Nanobody substitutions against a Campylobacter HEAT repeat protein

The target, a Campylobacter HEAT repeat domain-containing protein or possibly one domain of it: MDEFKTWLEEIKNGKRDDELNFADALGKSEFISYHYDLLFDKNLSDDLRLCLETKFKIHAKTGEDLLLEKLQNATDDEARAKILFMLGAESKFYKDEALKFAREFTKSNDDTLRQTALIVLG

The starting nanobody: QVQLVESGGGLVQPRGSLRLSCAASGFTRSINYMSWYRQAPGKEREMVSTINVASGSANYSDSVKGRFTISRDNAKNTVYLHMNSLKPEDTAVYYCNAFSLSYNPWGQGTQVTVSS

Co-folded model of the target and the binder:
């Protein structure tokens, strides 16, 4: 854990530029909750955020287990939209569960959540 | 950031055809889907069509199925809406939208008017 935090700080300070290697290593690690938290860190660069989003799939079912748990407990529309997309658009394990949430979210007053739901429902 | 520019709107007669274009620029590698929405006066903005950028898979609202086709340029970063068999109820401002986990920008819109 501390090695990843040090690595991230070096990327943020411009001392390293290996964002894809960082995201890949984190995806191969057991630190799924830390990886998840970084998906919502507003201070990350566009490139790093995209790398982290792309590499979250490496966690496979354990990653989707966490996403489903977070979606079931989420009350924030931004979090709901991001989790729903990650789980629903590319799901290998929980497609039916994601579709149930998407149907509910089509009624949301939040434009992004409603758009995400429509995309997932296809 | 991602910027979108629509073009191709205009005045057309019923049963006519029109092609809308949406060019994306900026951090376009993050885009997962590109979509067309429309908003008629006094109505809510509604989804018309969406395309998965990676797979090319497309979806359509029931009101346009069989008449409209969304497509993506092989050079990337541009999507089209091919509109055929146009009806007066298709009159609206058409908006391009790009969707990613980080960004959800909209274009400025292009007017389509279908009148006899």
């Amino acid at each position: 854990m501390d090695e990843f935090k040090t690595w991230l700080e070096e990327i943020k300070n411009g001392k390293r530029d290996d964002e894809l290697n960082f995201a890949d290593a984190l995806g191969k690690s057991e630190f799924i909750s830390y990886h998840y938290d970084l998906l919502f860190d507003k201070n990350l660069s566009d490139d790093l955020r995209l790398c982290l989003e792309t590499k979250f799939k490496i966690h496979a079912k354990t990653g989707e287990d966490l996403l489903l748990e977070k979606l079931q407990n989420a009350t924030d529309d931004e979090a709901r939209a991001k989790i729903l997309f990650m789980l629903g658009a590319e799901s290998k394990f929980y497609k039916d569960e994601a579709l149930k949430f998407a149907r509910e979210f089509t009624k949301s007053n939040d434009d992004t959540l409603r758009q995400t739901a429509l995309i997932v429902l296809g | 950031q991602v910027q979108l520019v629509e073009s191709g709107g205009g005045l057309v007669q019923p049963r006519g055809s029109l092609r809308l274009s949406c060019a994306a620029s900026g951090f376009t590698r993050s885009i997962n889907y590109m979509s067309w929405y429309r908003q008629a006066p006094g109505k809510e903005r509604e989804m018309v069509s969406t395309i998965n950028v990676a797979s090319g898979s497309a979806n359509y609202s029931d009101s346009v199925k069989g008449r409209f086709t969304i497509s993506r340029d092989n050079a990337k970063n541009t999507v089209y809406l091919h509109m055929n068999s146009l009806k007066p109820e298709d009159t609206a401002v058409y908006y391009c939208n790009a969707f990613s986990l980080s960004y959800n920008p909209w274009g400025q819109g292009t007017q389509v008017t279908v009148s006899s």

The site is mostly helical. It offers nonpolar side chains (Leu50, Phe85, Ile119), acids (Asp46, Asp47, Glu53, Glu90), bases (Arg49, Lys82) and the polar Gln115. The nanobody meets it mainly through CDR1 and CDR3.

Every structure and every effect on binding described here comes from computation, with no experiment behind it. Each step alters the reference, the best design so far. Numbering runs sequentially along each chain, without an antibody scheme. Substituted residues belong to the binder, and the partners they touch belong to the target.

1. What follows from Phe27→Gln and Arg29→His in CDR1, with Phe99→Tyr and Leu101→Asp in CDR3? Phe27 lies against Asp46, Asp47 and Leu50, and Arg29 pairs with Asp47. Phe99 and Leu101 both touch Phe85, among other residues. Result: Predicted affinity falls sharply, and no reliable complex emerges. Polar groups probably suit the nonpolar contacts poorly, but no single substitution can be blamed.

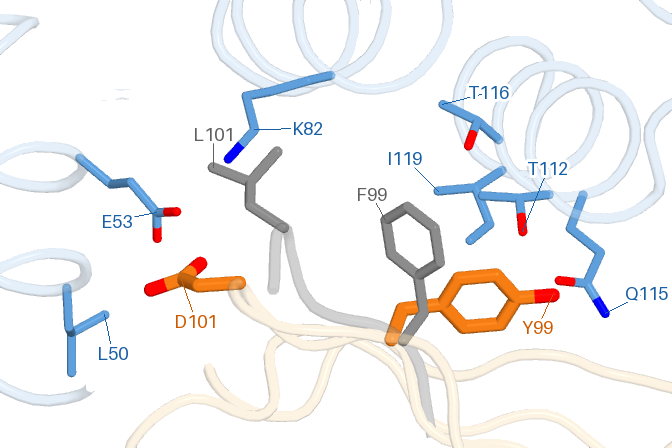
Phe99→Tyr and Leu101→Asp overlaid on the earlier pose near Glu53, Lys82 and Ile119, with old side chains gray, new ones orange and target residues blue. Each close-up shows one of several predicted models, with close polar atoms joined by dashes; the text counts only contacts that most of the models share.

2. How do Thr28→Ile and Asn32→Lys fare in CDR1? Thr28 has no lasting partner, while Asn32 rests on Phe85. Result: Predicted binding is improved, and this becomes the reference. Lys32 keeps the Phe85 contact and forms a salt bridge with Glu90, while Ile28 stays unengaged. At the target's Gln115, a hydrogen bond from binder Asn97 replaces contact from binder Trp106. Lysine's long stem and charged tip plausibly help, though it is not tested alone.

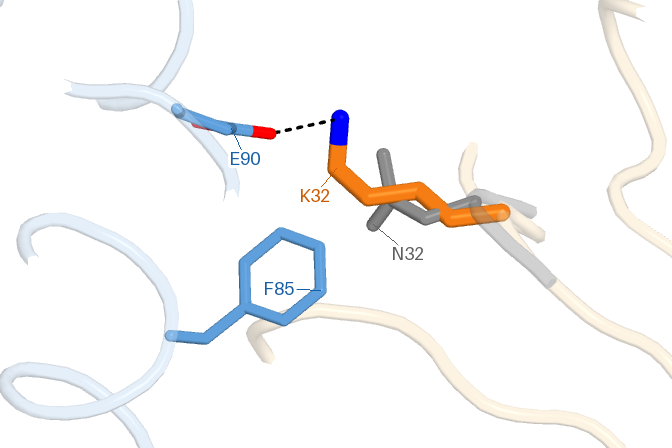
Asn32→Lys with target Phe85 and Glu90.

3. What does Leu101→Val do? Leucine touches Glu53, Lys82, Phe85 and Met86, and its backbone hydrogen-bonds to Lys82. Result: The variant is predicted to bind more weakly. Valine loses Met86 and the backbone bond, and the bridge from binder Lys32 to Glu90 disappears. The shorter side chain may seat this version of the loop less well.

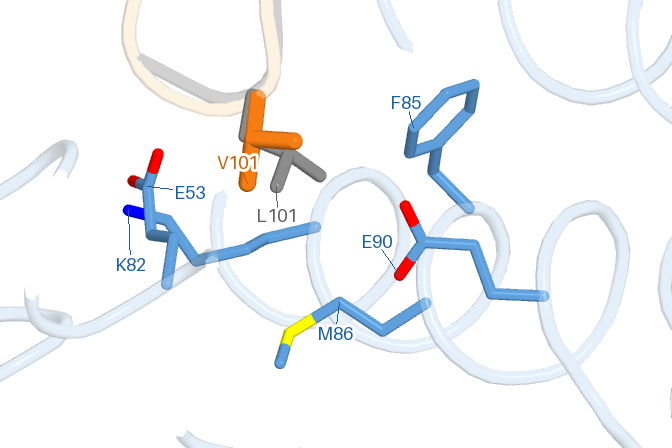
Leu101→Val among target Glu53, Lys82, Phe85 and Met86.

4. What about Ser102→Glu in CDR3? Serine hydrogen-bonds to Glu53 and Lys82. Result: Predicted affinity falls. Glutamate forms salt bridges with Lys42, Arg49 and Lys82, but binder Phe27 leaves Leu50, and the backbones of binder Gln1 and Leu101 lose hydrogen bonds. Those losses may outweigh the new charge pairs.

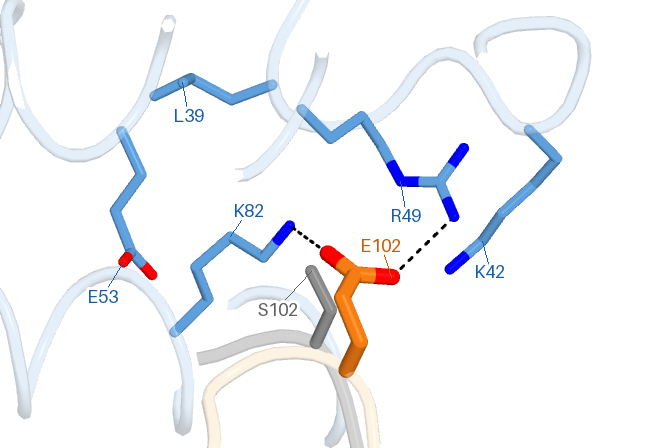
Ser102→Glu with target Lys42, Arg49, Glu53 and Lys82.

5. How does the longer amide of Asn97→Gln behave? Asn97, at the base of CDR3, hydrogen-bonds to Gln115. Result: The design is far less likely to bind, by the model, and its placement is uncertain. The extra length may not fit the loop as it now sits.

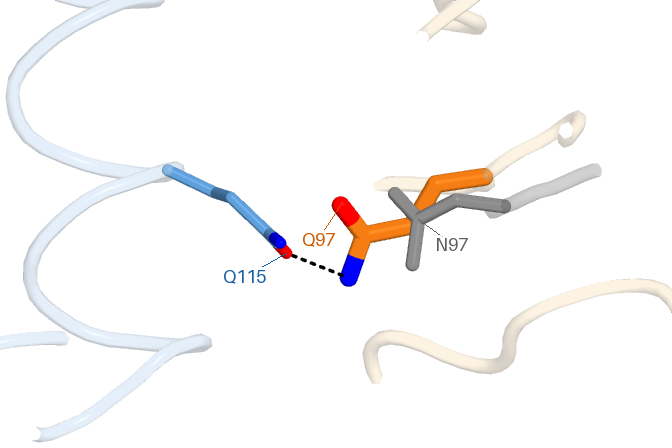
Asn97→Gln beside target Gln115.

6. What comes of Phe27→Pro, Ser30→Phe, Asn59→Tyr and Leu101→Ile? Phe27 and Leu101 hold the contacts already described. Ser30 only grazes Leu50, as Asn59 in CDR2 does Gly122. Result: Predicted binding is greatly reduced, with no dependable docking. Proline could distort CDR1 and the new rings could crowd the interface, but the effects cannot be separated.

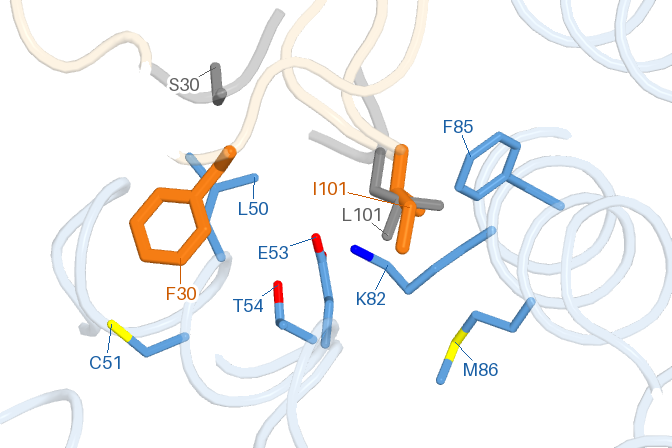
Leu101→Ile and Ser30→Phe near target Leu50, Lys82 and Phe85.

7. Where do Lys32→Phe, Ser57→Lys, Ser102→Arg and Asn104→Thr lead? Lys32 engages Phe85 and Glu90, Ser57 has no regular partner, Ser102 bonds to Glu53 and Lys82, and Asn104 touches Thr112. Result: The set is expected to reduce affinity severely, and the binder finds no settled position. Removing the Glu90 bridge and placing arginine near Lys82 are both plausible causes.

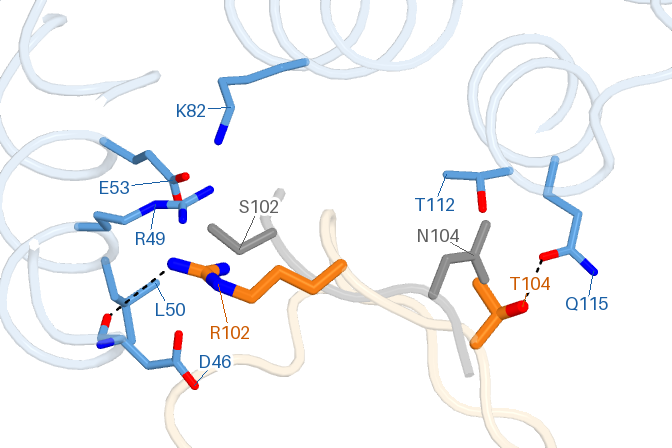
Ser102→Arg and Asn104→Thr near target Arg49, Lys82 and Thr112.

8. What happens with Phe27→Ser alone? The ring lies against Asp46, Asp47 and Leu50. Result: Predicted affinity falls steeply, leaving no trustworthy complex. Serine probably cannot replace the ring's broad surface, whether in covering the target or in supporting CDR1.

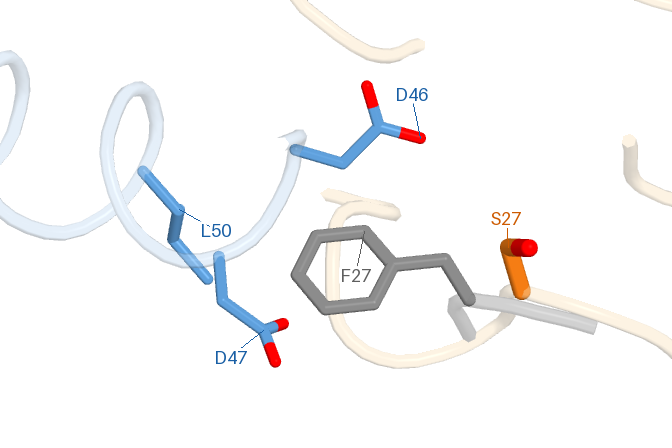
Phe27→Ser with target Asp46, Asp47 and Leu50.

9. How does Leu101→Val combine with Tyr103→Arg in CDR3? Leucine sits against Glu53, Lys82, Phe85 and Met86, while tyrosine touches and hydrogen-bonds to Asp46. Result: The pair is predicted to bind more weakly. Arg103 forms a salt bridge with Asp46, but valine again loses Met86, and binder Ser102 loses its bond to Glu53. Valine alone also lowered predicted affinity, so arginine need not be at fault.

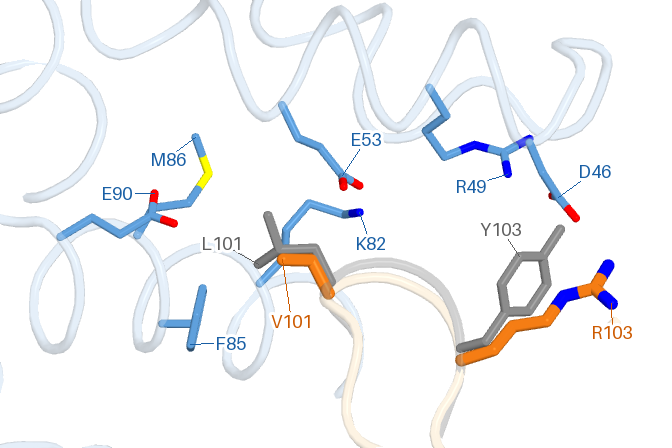
Leu101→Val and Tyr103→Arg with target Asp46, Phe85 and Met86.

10. What if Asn59→Ala, Asn97→Gln, Leu101→Val and Ser102→Glu come together? Asn59 skims Gly122, Asn97 bonds to Gln115, and Leu101 and Ser102 both engage Glu53 and Lys82. Result: Predicted affinity rises, and all four enter the reference. Ala59 rests on Gly122, Gln97 bonds to Gln115, and Val101 fits against Ala81, Lys82 and Phe85. Glu102 bridges Arg49 and Lys82, despite lying near Asp46 and Glu53. The binder's framework Met47 gains Leu118, while its Tyr103 loses the bond to Asp46. The three CDR3 substitutions each lowered predicted affinity alone, so they may depend on one another, or on Ala59, for a slightly different seating.

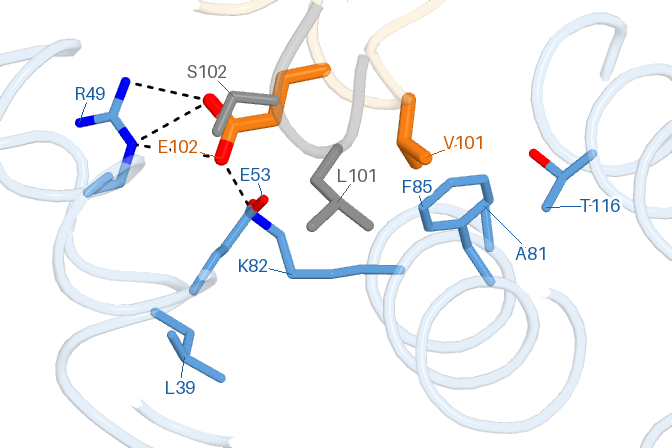
Leu101→Val and Ser102→Glu with target Arg49, Ala81, Lys82 and Phe85.

11. What is the effect of Ser30→Thr, Tyr33→Gln, Val101→His and Glu102→Asp? Ser30 brushes Leu50, Tyr33 in CDR1 covers Phe85 and Ile119, Val101 sits by Ala81 and Phe85, and Glu102 pairs with Arg49 and Lys82. Result: Binding is much less likely, by the model, which cannot place the nanobody reliably. Losing nonpolar cover on Phe85 and shortening the acid may both contribute.

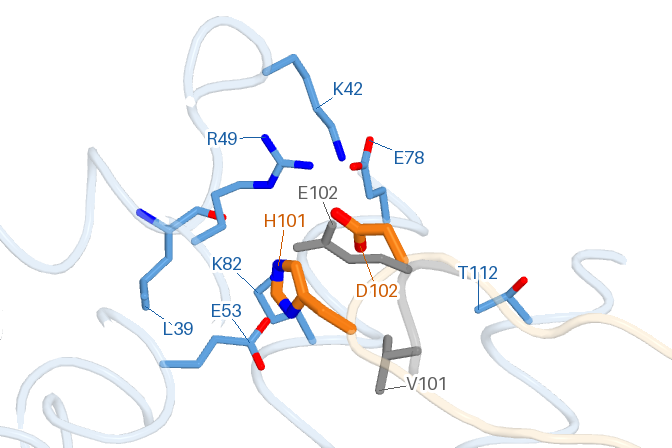
Val101→His and Glu102→Asp overlaid on the earlier pose near target Arg49, Glu53 and Lys82.

12. Does Ser55→Asp in CDR2 matter? This serine makes no consistent contact with the target. Result: Predicted binding is strongly reduced, and the arrangement of the complex becomes doubtful. The contacts do not explain this.

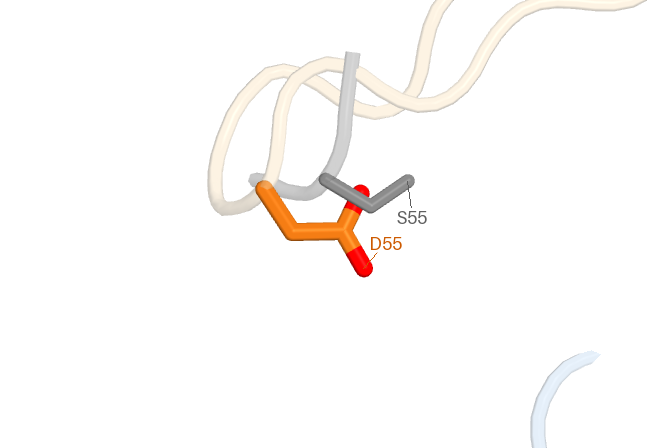
Ser55→Asp, with no target residue close enough to draw.

13. Does Ser100→Asn in CDR3 matter? This serine also lacks a lasting partner. Result: The variant is predicted to bind more tightly and becomes the reference. Asparagine has no regular partner either, so the contacts offer no explanation, and an effect on loop shape is only a guess.

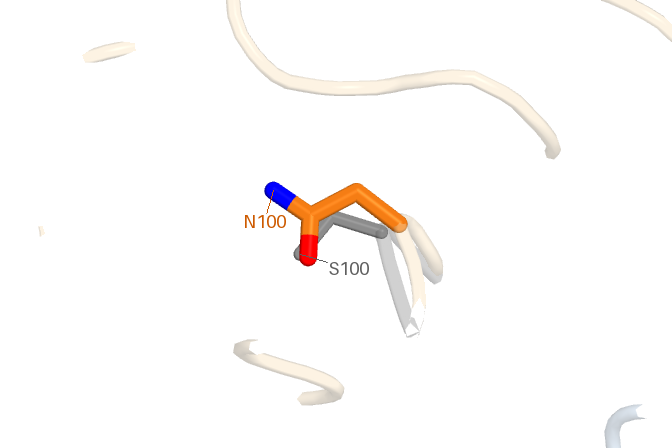
Ser100→Asn, with no target residue near enough to show.

14. How do Ser30→Gly, Tyr33→Ile, Phe99→Asn and Glu102→Asp fare? Ser30 grazes Leu50, and Tyr33 touches Phe85, Ala89 and Ile119. Phe99 spans Phe85, Gln115, Thr116 and Ile119, while Glu102 bridges Arg49 and Lys82. Result: Predicted affinity falls a long way, with no credible docking. Removing both rings from the nonpolar patch is a likely cause, though it is not isolated.

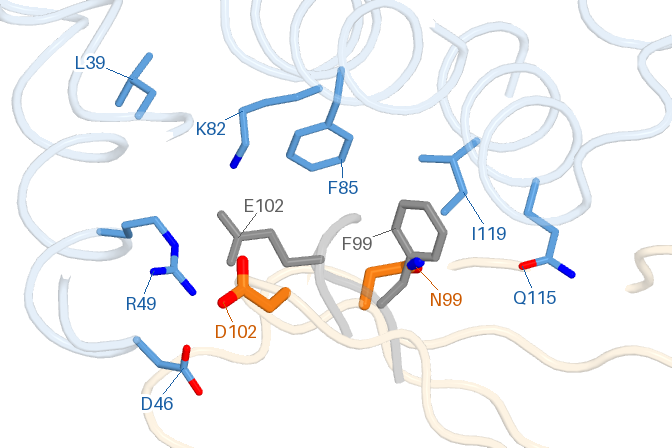
Phe99→Asn and Glu102→Asp overlaid on the earlier pose near target Arg49, Lys82, Phe85 and Ile119.

15. What does a different ring do in Phe27→His? Phenylalanine now touches only Asp47. Result: This is expected to reduce affinity greatly, and the binder's position is unresolved. So limited a contact hardly explains the drop. As with serine, the loss of a large hydrophobic group may unsettle CDR1.

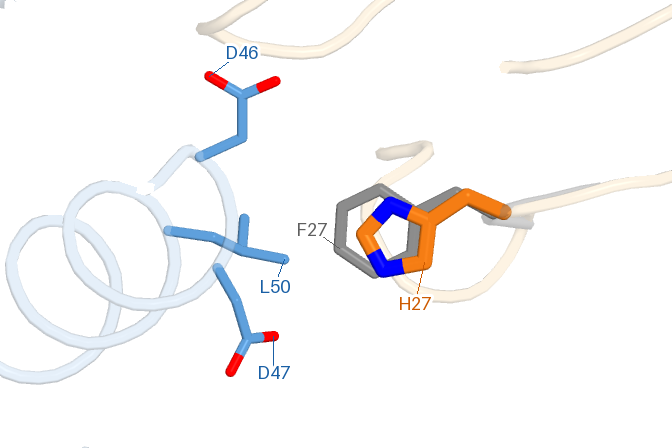
Phe27→His overlaid on the earlier pose near target Asp46, Asp47 and Leu50.

16. What follows from Tyr33→Asp? Tyrosine lies over Phe85, Ala89 and Ile119. Result: The design is predicted to bind far more weakly, without a well-defined complex. A short, charged side chain probably leaves this nonpolar surface uncovered and is costly to bury against it.

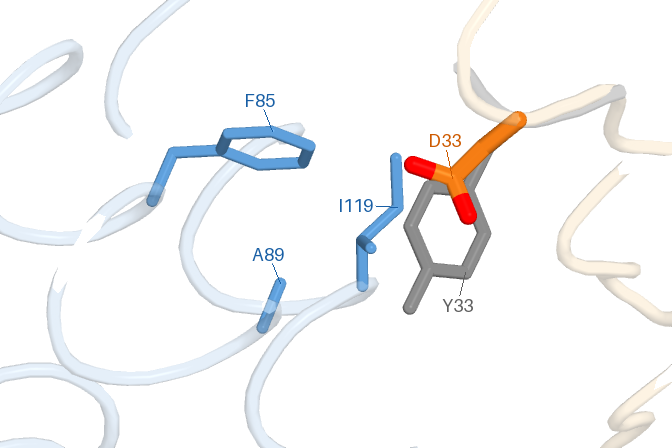
Tyr33→Asp overlaid on the earlier pose near target Phe85, Ala89 and Ile119.

17. How does Tyr103→Arg behave alone? In the present reference, tyrosine has no persistent partner. Result: Predicted binding is improved, and arginine is carried forward. It forms a salt bridge with Asp46, which apparently outweighs its closeness to the positive Arg49. Unlike in step 9, it gives up no hydrogen bond to do so.

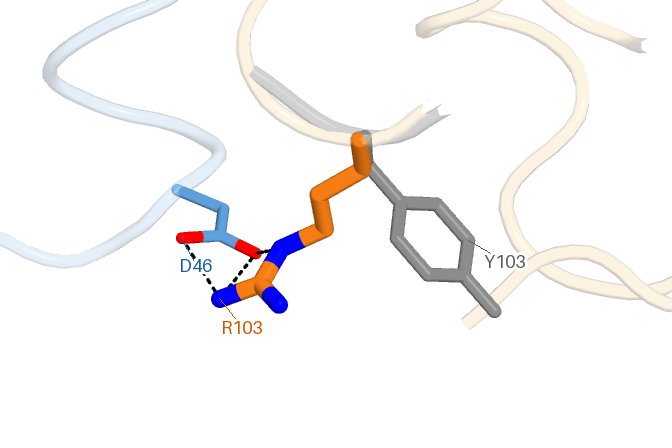
Tyr103→Arg with target Asp46.

18. What happens on reverting with Val101→Leu? Valine contacts Ala81, Lys82 and Phe85. Result: Predicted affinity falls markedly. Leucine keeps Lys82 and Phe85 but loses Ala81. Binder Asn100 and Glu102 now touch Leu50, Glu102 comes near the like-charged Glu53, and binder Phe99 leaves Gln115. Leucine suited the earlier loop but seems to displace this one.

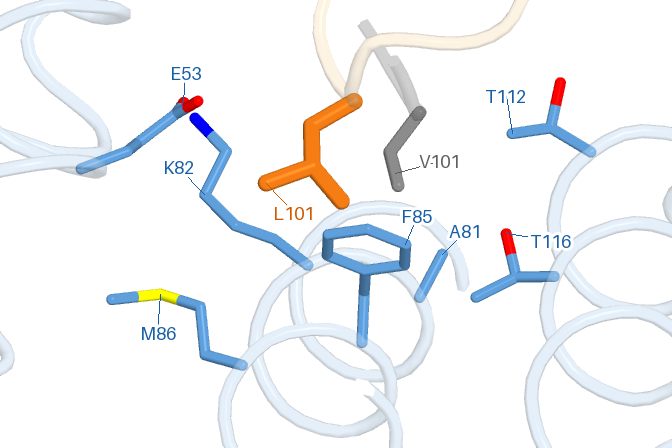
Val101→Leu among target Glu53, Ala81, Lys82 and Phe85.

19. And what of the polar Val101→Asn? Valine again starts against Ala81, Lys82 and Phe85. Result: The variant is much less likely to bind, by the model. Asparagine hydrogen-bonds to Glu53 and the Lys82 backbone but loses Ala81. The neighbors shift as they did with leucine, and binder Phe27 leaves Asp47. The new bonds apparently cannot make up for the altered fit.

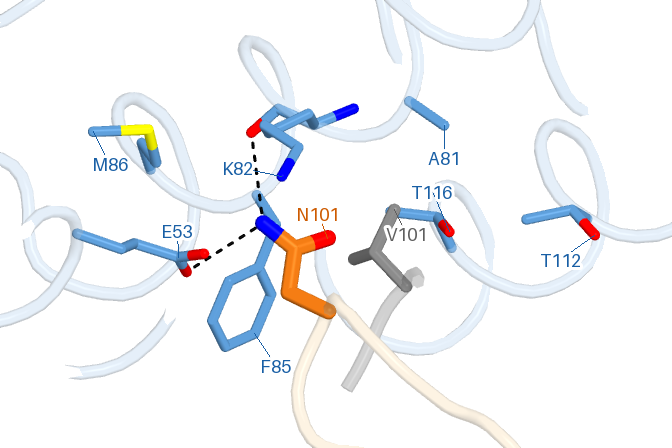
Val101→Asn among target Glu53, Ala81, Lys82 and Phe85.

The best design is that of step 17. It carries Thr28→Ile, Asn32→Lys, Asn59→Ala, Asn97→Gln, Ser100→Asn, Leu101→Val, Ser102→Glu and Tyr103→Arg. Its interface is modelled with confidence, and it is predicted to bind far more tightly than the starting nanobody.

Its sequence: QVQLVESGGGLVQPRGSLRLSCAASGFIRSIKYMSWYRQAPGKEREMVSTINVASGSAAYSDSVKGRFTISRDNAKNTVYLHMNSLKPEDTAVYYCQAFNVERNPWGQGTQVTVSS

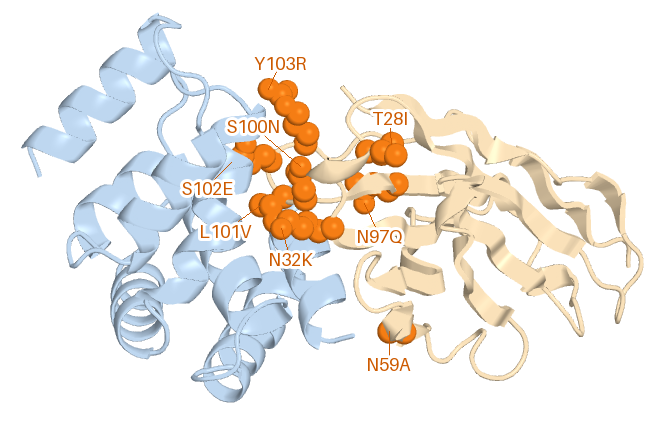
The final complex, with the target pale blue, the binder pale orange and side chains that differ from the start as orange spheres.

What does this target want? The predictions favor aromatic binder residues, Tyr33 and Phe99, over the target's Phe85 and Ile119, with a compact Val101 beside Ala81 and a large hydrophobic Phe27 near Asp47. Around this core they favor long, complementary charges: binder Arg29 for Asp47, Lys32 for Glu90, Arg103 for Asp46, and Glu102 for Arg49 and Lys82. Binder Gln97 supplies an amide for Gln115, while Met47 and Ala59 add contacts with Leu118 and Gly122. Asn100 is favored without an evident partner.

The predictions argue against small or polar replacements at binder position 27, an acid at 33 or 55, and leucine or asparagine at 101 in the final loop. They favor Gln97, Val101 and Glu102 as a set, alongside Ala59, so avoid judging any of these apart from its neighbors.